Q: The target is 7,8-dihydroneopterin aldolase from Pseudomonadota, an enzyme of folate biosynthesis, and the binder is a nanobody, a single antibody domain that reaches its target mainly through three loops, CDR1 to CDR3. Residue numbers simply count along each chain as shown.
Target sequence: MSKEPLPSPTSSSDPKPSQDIAHDARRSATPSPQHAKPPRRIFITNLEILASVGVFEIEHRYEQRVIISLELNVDDTYDGKSERLSDVVDYSELARATEAITQSGHFKLIETLAERIAEMGLKDQRIRDIRVRIEKPDIMPRCSSVGIEITRHRI
Starting binder sequence: DVQLVESGGGSVQAGGSLRLSCAASGRTDGIYLMAWFRQAPGKEREFVVAIFLKTGYASYADSVKGRFTISVDNAKDTVYLQMNSLKPEDTAVYYCAAIVPDFGGGSEYAYWGLGTQVTVSS

Co-folded model of the target and the binder:
Amino acid sequence: MSKEPLPSPTSSSDPKPSQDIAHDARRSATPSPQHAKPPRRIFITNLEILASVGVFEIEHRYEQRVIISLELNVDDTYDGKSERLSDVVDYSELARATEAITQSGHFKLIETLAERIAEMGLKDQRIRDIRVRIEKPDIMPRCSSVGIEITRHRI
Amino acid sequence: DVQLVESGGGSVQAGGSLRLSCAASGRTDGIYLMAWFRQAPGKEREFVVAIFLKTGYASYADSVKGRFTISVDNAKDTVYLQMNSLKPEDTAVYYCAAIVPDFGGGSEYAYWGLGTQVTVSS
């Protein structure tokens, strides 16, 4: 299964166990109890936005479609029960922020747009990394689109 | 070596309609975008609408959105601009443009027609 459960953390919520650490120290070469859960993946696929982009002067005169996809790996801390939006990364806010950045002015290079979107995403400390894909579907004949994709990690 | 010929301009009263045509000839297979611009006396040439020939996607200036419609007849290398609900502020010379990209050369070529006059009286 792609979602193997992590070992439970210690039983520290139980009455104090007198367990010593000796058998755990023997396993120091294996993953420790600190081994992180697999991340939760959040995505937005093919968000279409009208944008002013391009290096040529005439491209300042009109808007074109850009197609933006985001994939984020976030710390998987949701307990599965609270039903509160604040306990998860809100993909609706990500979409709104992505649109606002994309429409904030003219971008000569879509690489610059991708960097700004990645920077916005990484402001949320729960996000380990973000992949940003930007496509221009309208300009290149004989293909579906052209574009770039970057991945940025929290340092 | 793309030639563009506009037609269909004229005079109309406010609220009326006109249909402009722009026929492209010559080496048209490199054109990726066809556009209409307009220029009123004493003003800069302004964008009206563009259509991307690959997908048929059209991008309109806010001032004409909902009133103007661009379409293309690929078999005839001709674009049309249907202009409805015309206002006196739409009065201008309307220019057709064809854009040919230079992906390797760092420049973009635009071919322009000679323009067609549209006059909207109140």
How does the starting design sit?

A: All three loops touch the target, helped by two framework residues. In CDR1, the binder's Leu33 packs against the target's Tyr62. In CDR2, Phe52 lies against the target's Tyr62, Gln64 and Asp138, while Tyr57 covers Leu50, Arg65 and Asp138. Lys54 hydrogen-bonds to the target's backbone at Pro137, Met140, Cys143 and Ser144, Thr55 hydrogen-bonds to Asp138, and Ser59 to the backbone of Glu63. In CDR3, Ile99 meets the target's Ile58, and Glu108 packs on Phe56 but sits near Glu59, which carries the same negative charge. The framework residues Phe37 and Phe47 rest on the target's Arg61, with Ile58 and Tyr62 alongside. Everything here, structures and binding effects alike, is calculated; nothing has been measured.

Q: Take Tyr32→Arg, in CDR1. The old tyrosine makes only slight contact with the target's Glu59, Tyr62 and Ile139. Does this swap render the binder less effective, by prediction, at binding the target?

A: No, more effective, according to the predictions. Arg32 packs firmly on the target's Ile139, where the tyrosine only grazed it. The likely reason is that the long arginine side chain offers more carbon surface to that nonpolar residue. Arg32 joins the parent sequence.

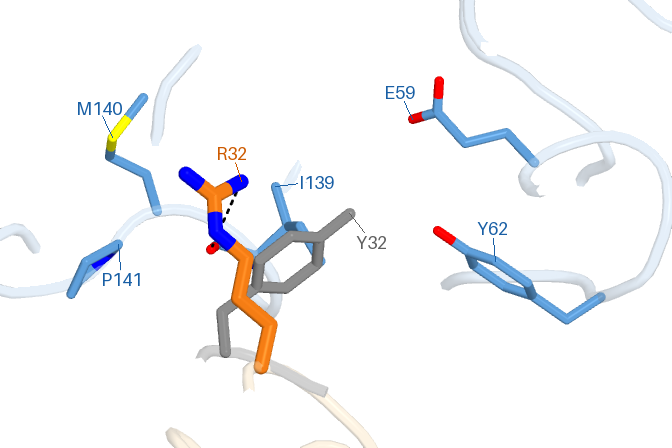
Close-up of Tyr32→Arg, with the old side chain in gray, the new one in orange and the target's residues, including Glu59, Tyr62 and Ile139, in blue. Here and below, any dashes link polar atoms that lie close in one sampled model; some don't hold up in repeat predictions, and the text doesn't count them.

Q: With Arg32 in place, consider Tyr57→Arg in CDR2. The tyrosine packs on the target's Leu50 and Arg65. Is this variant predicted to lose or gain affinity relative to the running best?

A: It is predicted to lose affinity. Arg57 forms a salt bridge with the target's Glu48 and still packs on Arg65, but it gives up Leu50. It also brings a second positive charge close to Arg65, and that repulsion, with the lost nonpolar contact, probably outweighs the salt bridge. The parent sequence keeps Tyr57.

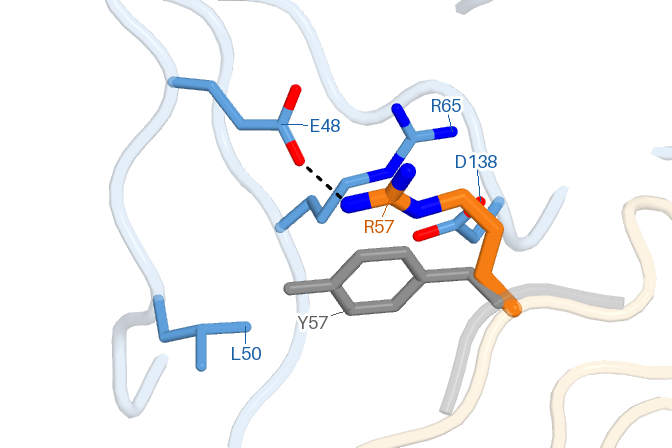
Close-up of Tyr57→Arg beside the target's Glu48, Leu50, Arg65 and Asp138.

Q: At the same position, Tyr57→Phe keeps the aromatic ring and drops the hydroxyl. The tyrosine it replaces packs on the target's Leu50 and Arg65. What would you expect if this swap were applied to the binder and its binding then predicted?

A: Expect stronger binding, probably. Phe57 holds on to Leu50 and Arg65 and also packs on the target's Asp138. A plausible reason is that the ring supplies the useful contact here, while the hydroxyl only adds polarity that nothing at the site satisfies. Phe57 is carried forward beside Arg32.

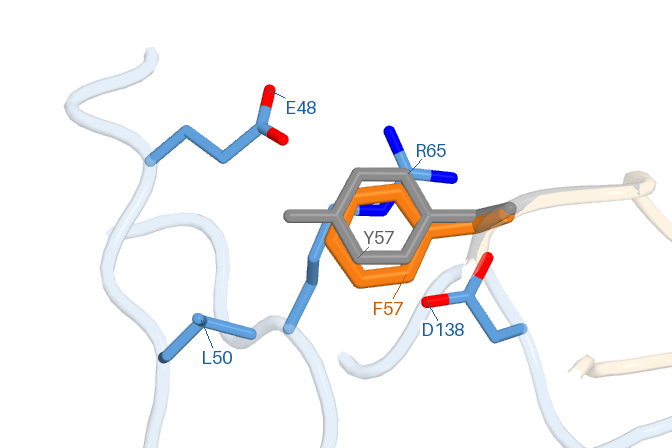
Close-up of Tyr57→Phe, the old binder laid onto the new pose, with the target's Glu48, Leu50, Arg65 and Asp138.

Q: Now Gly106→Arg, in CDR3. The glycine just grazes the target's Phe56. Which better describes this variant in the predictions: a stronger binder than the running best, or a weaker one?

A: Neither; it is predicted to bind about equally well. Arg106 still does no more than graze Phe56. The long, charged side chain seems to find no partner on the target, so little changes. The parent sequence stays as it was, with Gly106.

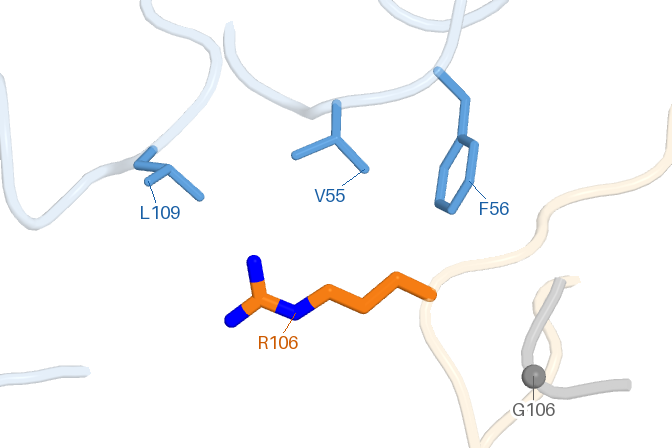
Close-up of Gly106→Arg, the old binder laid onto the new pose, near the target's Val55, Phe56 and Leu109.

Q: Phe52→Tyr, in CDR2, adds a hydroxyl to a ring that packs on the target's Tyr62, Gln64, Asp138 and Ile139. Is this swap predicted to damage the interface between binder and target?

A: Yes, binding likely suffers. Tyr52 keeps its packing on Tyr62, Gln64 and Asp138 and gains a hydrogen bond to the backbone of the target's Glu63, but it no longer packs on Ile139. Elsewhere, the backbone of the binder's Arg45 hydrogen-bonds to the target's Arg61. Two added hydrogen bonds do not explain a loss; perhaps the polar hydroxyl fits poorly where the plain ring met Ile139. Phe52 stays in the parent sequence.

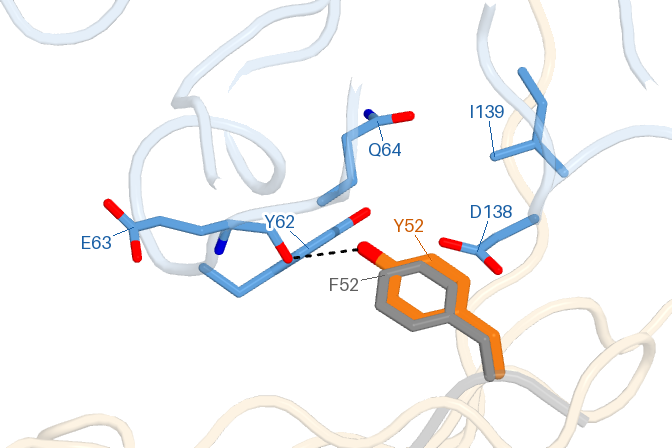
Close-up of Phe52→Tyr among the target's Tyr62, Glu63, Gln64, Asp138 and Ile139.

Q: Ser59→Asp, at the far end of CDR2, puts a negative charge where a small serine lightly touches the target's Leu50 and Glu63. Does it render the binder less effective at binding the target, as predicted?

A: Yes, less effective in the predictions. Asp59 packs on Glu63 and hydrogen-bonds to its backbone, yet it also sets its own negative charge close to that of Glu63. Repulsion between the two acids is the likely cost. Nearby, the binder's Phe37 gains packing on the target's Ile58 while Ala110 loses it. The parent sequence keeps Ser59.

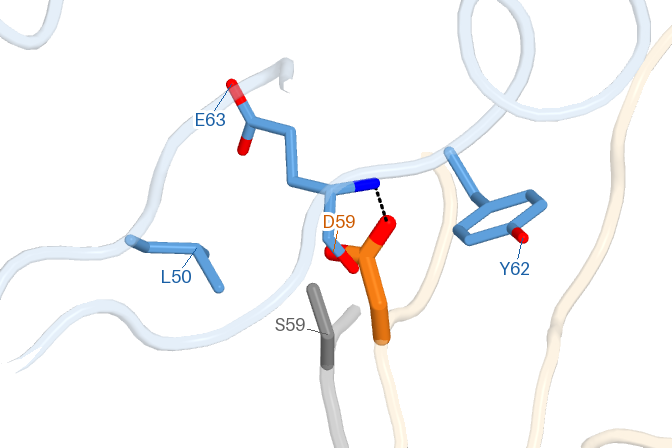
Close-up of Ser59→Asp next to the target's Leu50, Tyr62 and Glu63.

Q: Back in CDR1, Arg32→Val trades a long, charged side chain for a short, nonpolar one. In the current parent sequence, Arg32 packs on the target's Ile139 and Pro141. Does this variant gain or lose predicted affinity relative to the running best?

A: Neither gain nor loss, as predicted. Val32 packs on the same two target residues, and the backbone of Arg45 picks up a hydrogen bond to the target's Arg61. It seems that nonpolar contact with Ile139 and Pro141 matters more at this spot than the arginine's charge. Arg32 remains in the parent sequence.

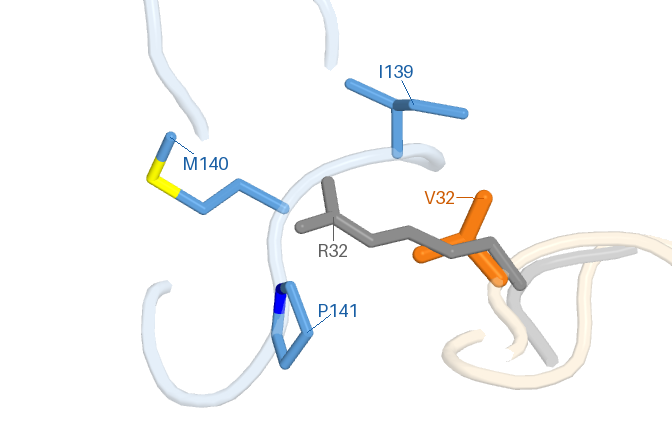
Close-up of Arg32→Val with the target's Ile139, Met140 and Pro141.

Q: Tyr109→Phe, in CDR3, removes a hydroxyl from a side chain that has no steady contact with the target. What would you expect of its predicted binding?

A: Expect roughly unchanged binding. Phe109 makes no steady contact with the target either. With neither ring engaged, losing the hydroxyl has little to act on. The parent sequence keeps Tyr109.

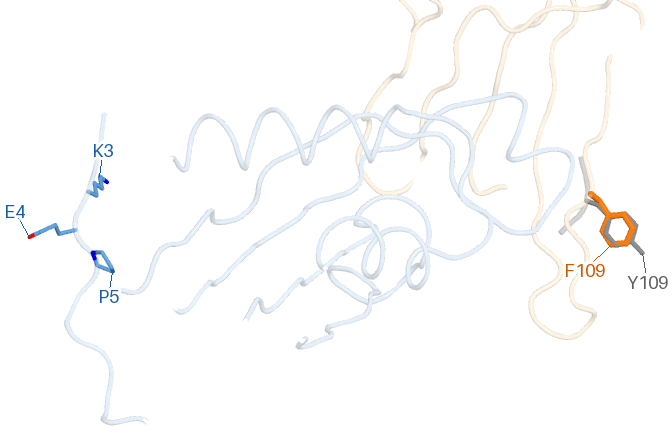
Close-up of Tyr109→Phe, drawn with the target's Lys3, Glu4 and Pro5.

Q: Tyr111→Asn, also in CDR3, replaces a large aromatic side chain with a small polar one. The tyrosine has no steady contact with the target. Which is the better description of the predicted variant: a stronger binder than the running best, or a weaker one?

A: Neither; the two are predicted to bind equivalently. Asn111 has no steady contact with the target, so the side chain at this position probably has little direct say in binding. Tyr111 stays in the parent sequence.

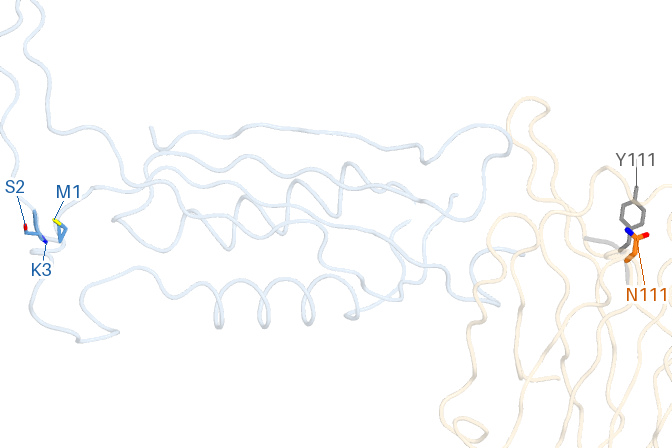
Close-up of Tyr111→Asn, drawn with the target's Met1, Ser2 and Lys3.

Q: Phe52→Asn returns to the CDR2 ring that packs on the target's Tyr62, Gln64, Asp138 and Ile139, and puts a small polar side chain there. Is the interface predicted to be damaged?

A: Yes, binding likely suffers, and by a large margin. The modelled placement of this variant is too uncertain for any new contacts to be read from it. The probable reason is that asparagine cannot replace the broad nonpolar surface of the phenylalanine. The parent sequence keeps Phe52.

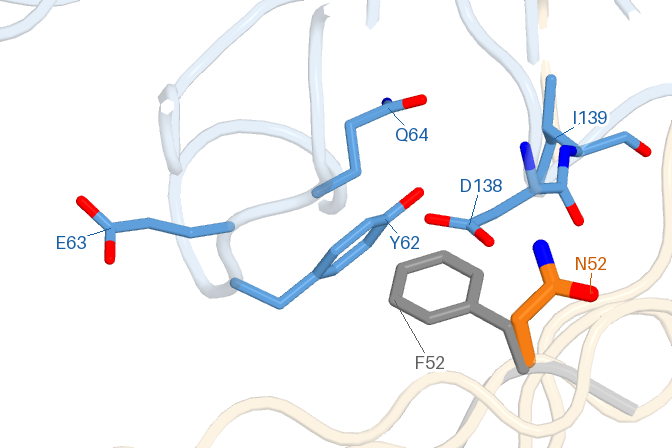
Close-up of Phe52→Asn, the variant laid onto the earlier design's pose, with the target's Tyr62, Glu63, Gln64, Asp138 and Ile139.

Q: Arg32→Glu reverses the charge in CDR1. The arginine packs on the target's Ile139 and Pro141. Does the swap render the binder less effective in the predictions?

A: Yes, less effective, as predicted. Glu32 still packs on Ile139 and hydrogen-bonds to the backbone of the target's Met140, but the contact with Pro141 goes and the whole pose shifts. The binder's Lys54 loses its packing on Asp138 and Met140 and its hydrogen bond to the Met140 backbone, gaining one to the backbone of Ile139; Ser59 gains one to the backbone of Glu63. The weakened hold of Lys54 may account for the loss. Arg32 stays in the parent sequence.

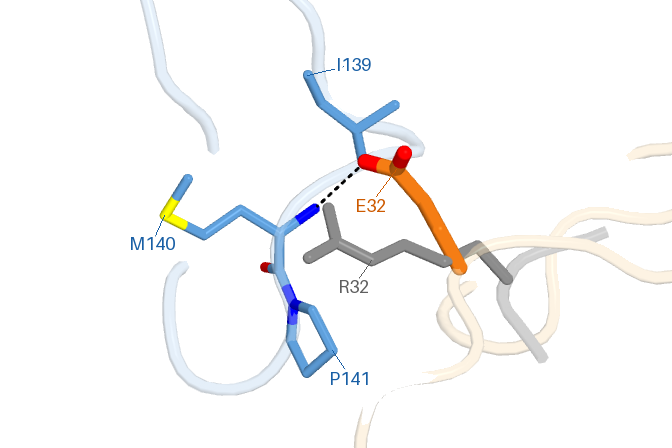
Close-up of Arg32→Glu with the target's Ile139, Met140 and Pro141.

Q: Tyr109→Asp, in CDR3, places a small acid where the tyrosine has no steady contact with the target. Is this variant predicted to gain or lose affinity relative to the running best?

A: It is predicted to gain affinity. Asp109 packs on the target's Phe56 and Ile58, and the binder's Glu108 no longer sits close to the like-charged Glu59. Relief of that repulsion may help, though the contacts don't show why an acid should suit two nonpolar neighbors. Asp109 joins Arg32 and Phe57 in the parent sequence.

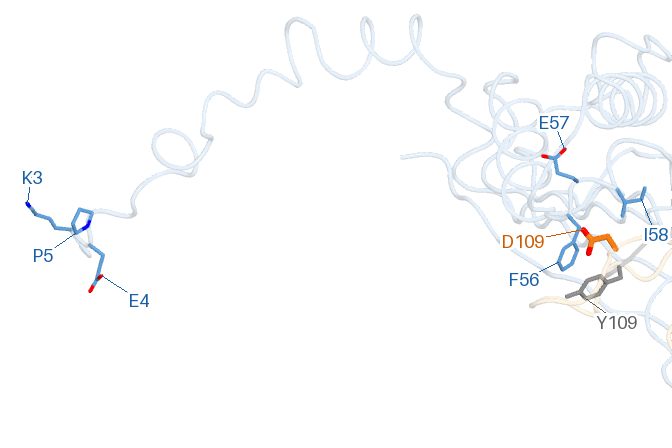
Close-up of Tyr109→Asp near the target's Phe56 and Ile58, with Lys3, Glu4, Pro5 and Glu57 also drawn.

Q: Ser59→Asp can be asked about again, now with Asp109 present. The serine still lightly touches the target's Leu50 and Glu63. What would you expect of the predicted binding in this setting?

A: Expect much weaker binding, likely. Asp59 again packs on Glu63, hydrogen-bonds to its backbone and crowds its negative charge. This time the pose shifts: Ile99 loses the target's Tyr62, Pro101 and Asp109 both lose Phe56, and Glu108 packs on Phe56 but returns close to Glu59. Repulsion between acids, now at two places, is a reasonable explanation. Ser59 stays in the parent sequence.

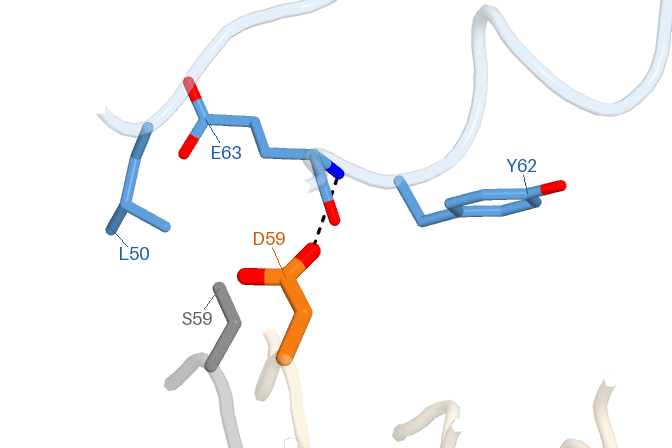
Close-up of Ser59→Asp in the parent sequence carrying Asp109, with the target's Leu50, Tyr62 and Glu63.

Q: Leu33→Asp, in CDR1, swaps a nonpolar side chain that packs on the target's Tyr62 for an acid. Which describes the predicted variant better: a stronger binder than the running best, or a weaker one?

A: Neither; predicted binding is about the same. Asp33 hydrogen-bonds to Tyr62 in place of the packing. Around it, Arg32 gains a salt bridge with the target's Glu59 but leaves Pro141, Phe37 gains Ile58 as Ala110 loses it, and Phe47 gains Arg61. The polar gains seem to offset the lost nonpolar contact. The parent sequence keeps Leu33.

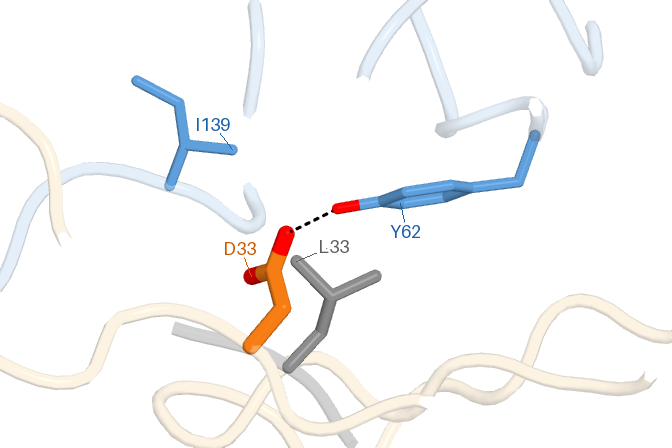
Close-up of Leu33→Asp with the target's Tyr62 and Ile139.

Q: Phe52→Leu keeps the CDR2 side chain nonpolar but removes its ring, which packs on the target's Tyr62, Gln64, Asp138 and Ile139. Is this swap predicted to damage the interface?

A: Yes, binding likely suffers badly. No dependable placement emerges for this variant, so its contacts can't be described. Being nonpolar is apparently not enough here; the flat aromatic ring seems to be needed. Phe52 stays.

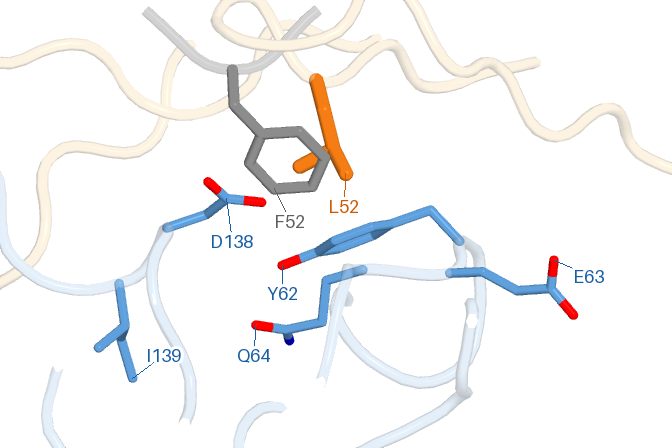
Close-up of Phe52→Leu with the target's Tyr62, Glu63, Gln64, Asp138 and Ile139.

Q: Which design stands as the overall best?

A: The parent sequence carrying Tyr32→Arg, Tyr57→Phe and Tyr109→Asp, which is predicted to bind far better than the starting design.
Final binder sequence: DVQLVESGGGSVQAGGSLRLSCAASGRTDGIRLMAWFRQAPGKEREFVVAIFLKTGFASYADSVKGRFTISVDNAKDTVYLQMNSLKPEDTAVYYCAAIVPDFGGGSEDAYWGLGTQVTVSS

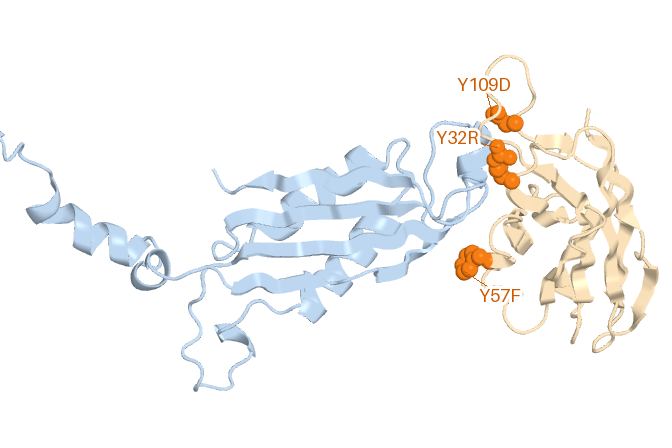
The whole final complex, with the target in pale blue, the binder in pale orange and the side chains that differ from the start as orange spheres.

Q: What, then, does this target want from a binder?

A: The predictions favor an aromatic, nonpolar core in CDR2. Position 52 calls for phenylalanine against the target's Tyr62, Gln64, Asp138 and Ile139: tyrosine is predicted to be worse, and asparagine and leucine far worse. Position 57 also favors phenylalanine, over Leu50, Arg65 and Asp138; tyrosine is weaker, and arginine weaker still, beside the target's own Arg65.

Position 32 favors a side chain that packs on Ile139 and Pro141. Arginine and valine serve about equally, while glutamate is worse. Position 59 should avoid aspartate, which faces the target's Glu63. Yet acids are not ruled out everywhere: aspartate is favored at 109, for reasons only partly clear, and tolerated at 33, where it can hydrogen-bond to Tyr62. The single swaps tried at 106 and 111 change little.

Lys54 and Thr55 supply hydrogen bonds to the target's backbone and to Asp138. Their contacts suggest keeping them, but no swap tests either one directly.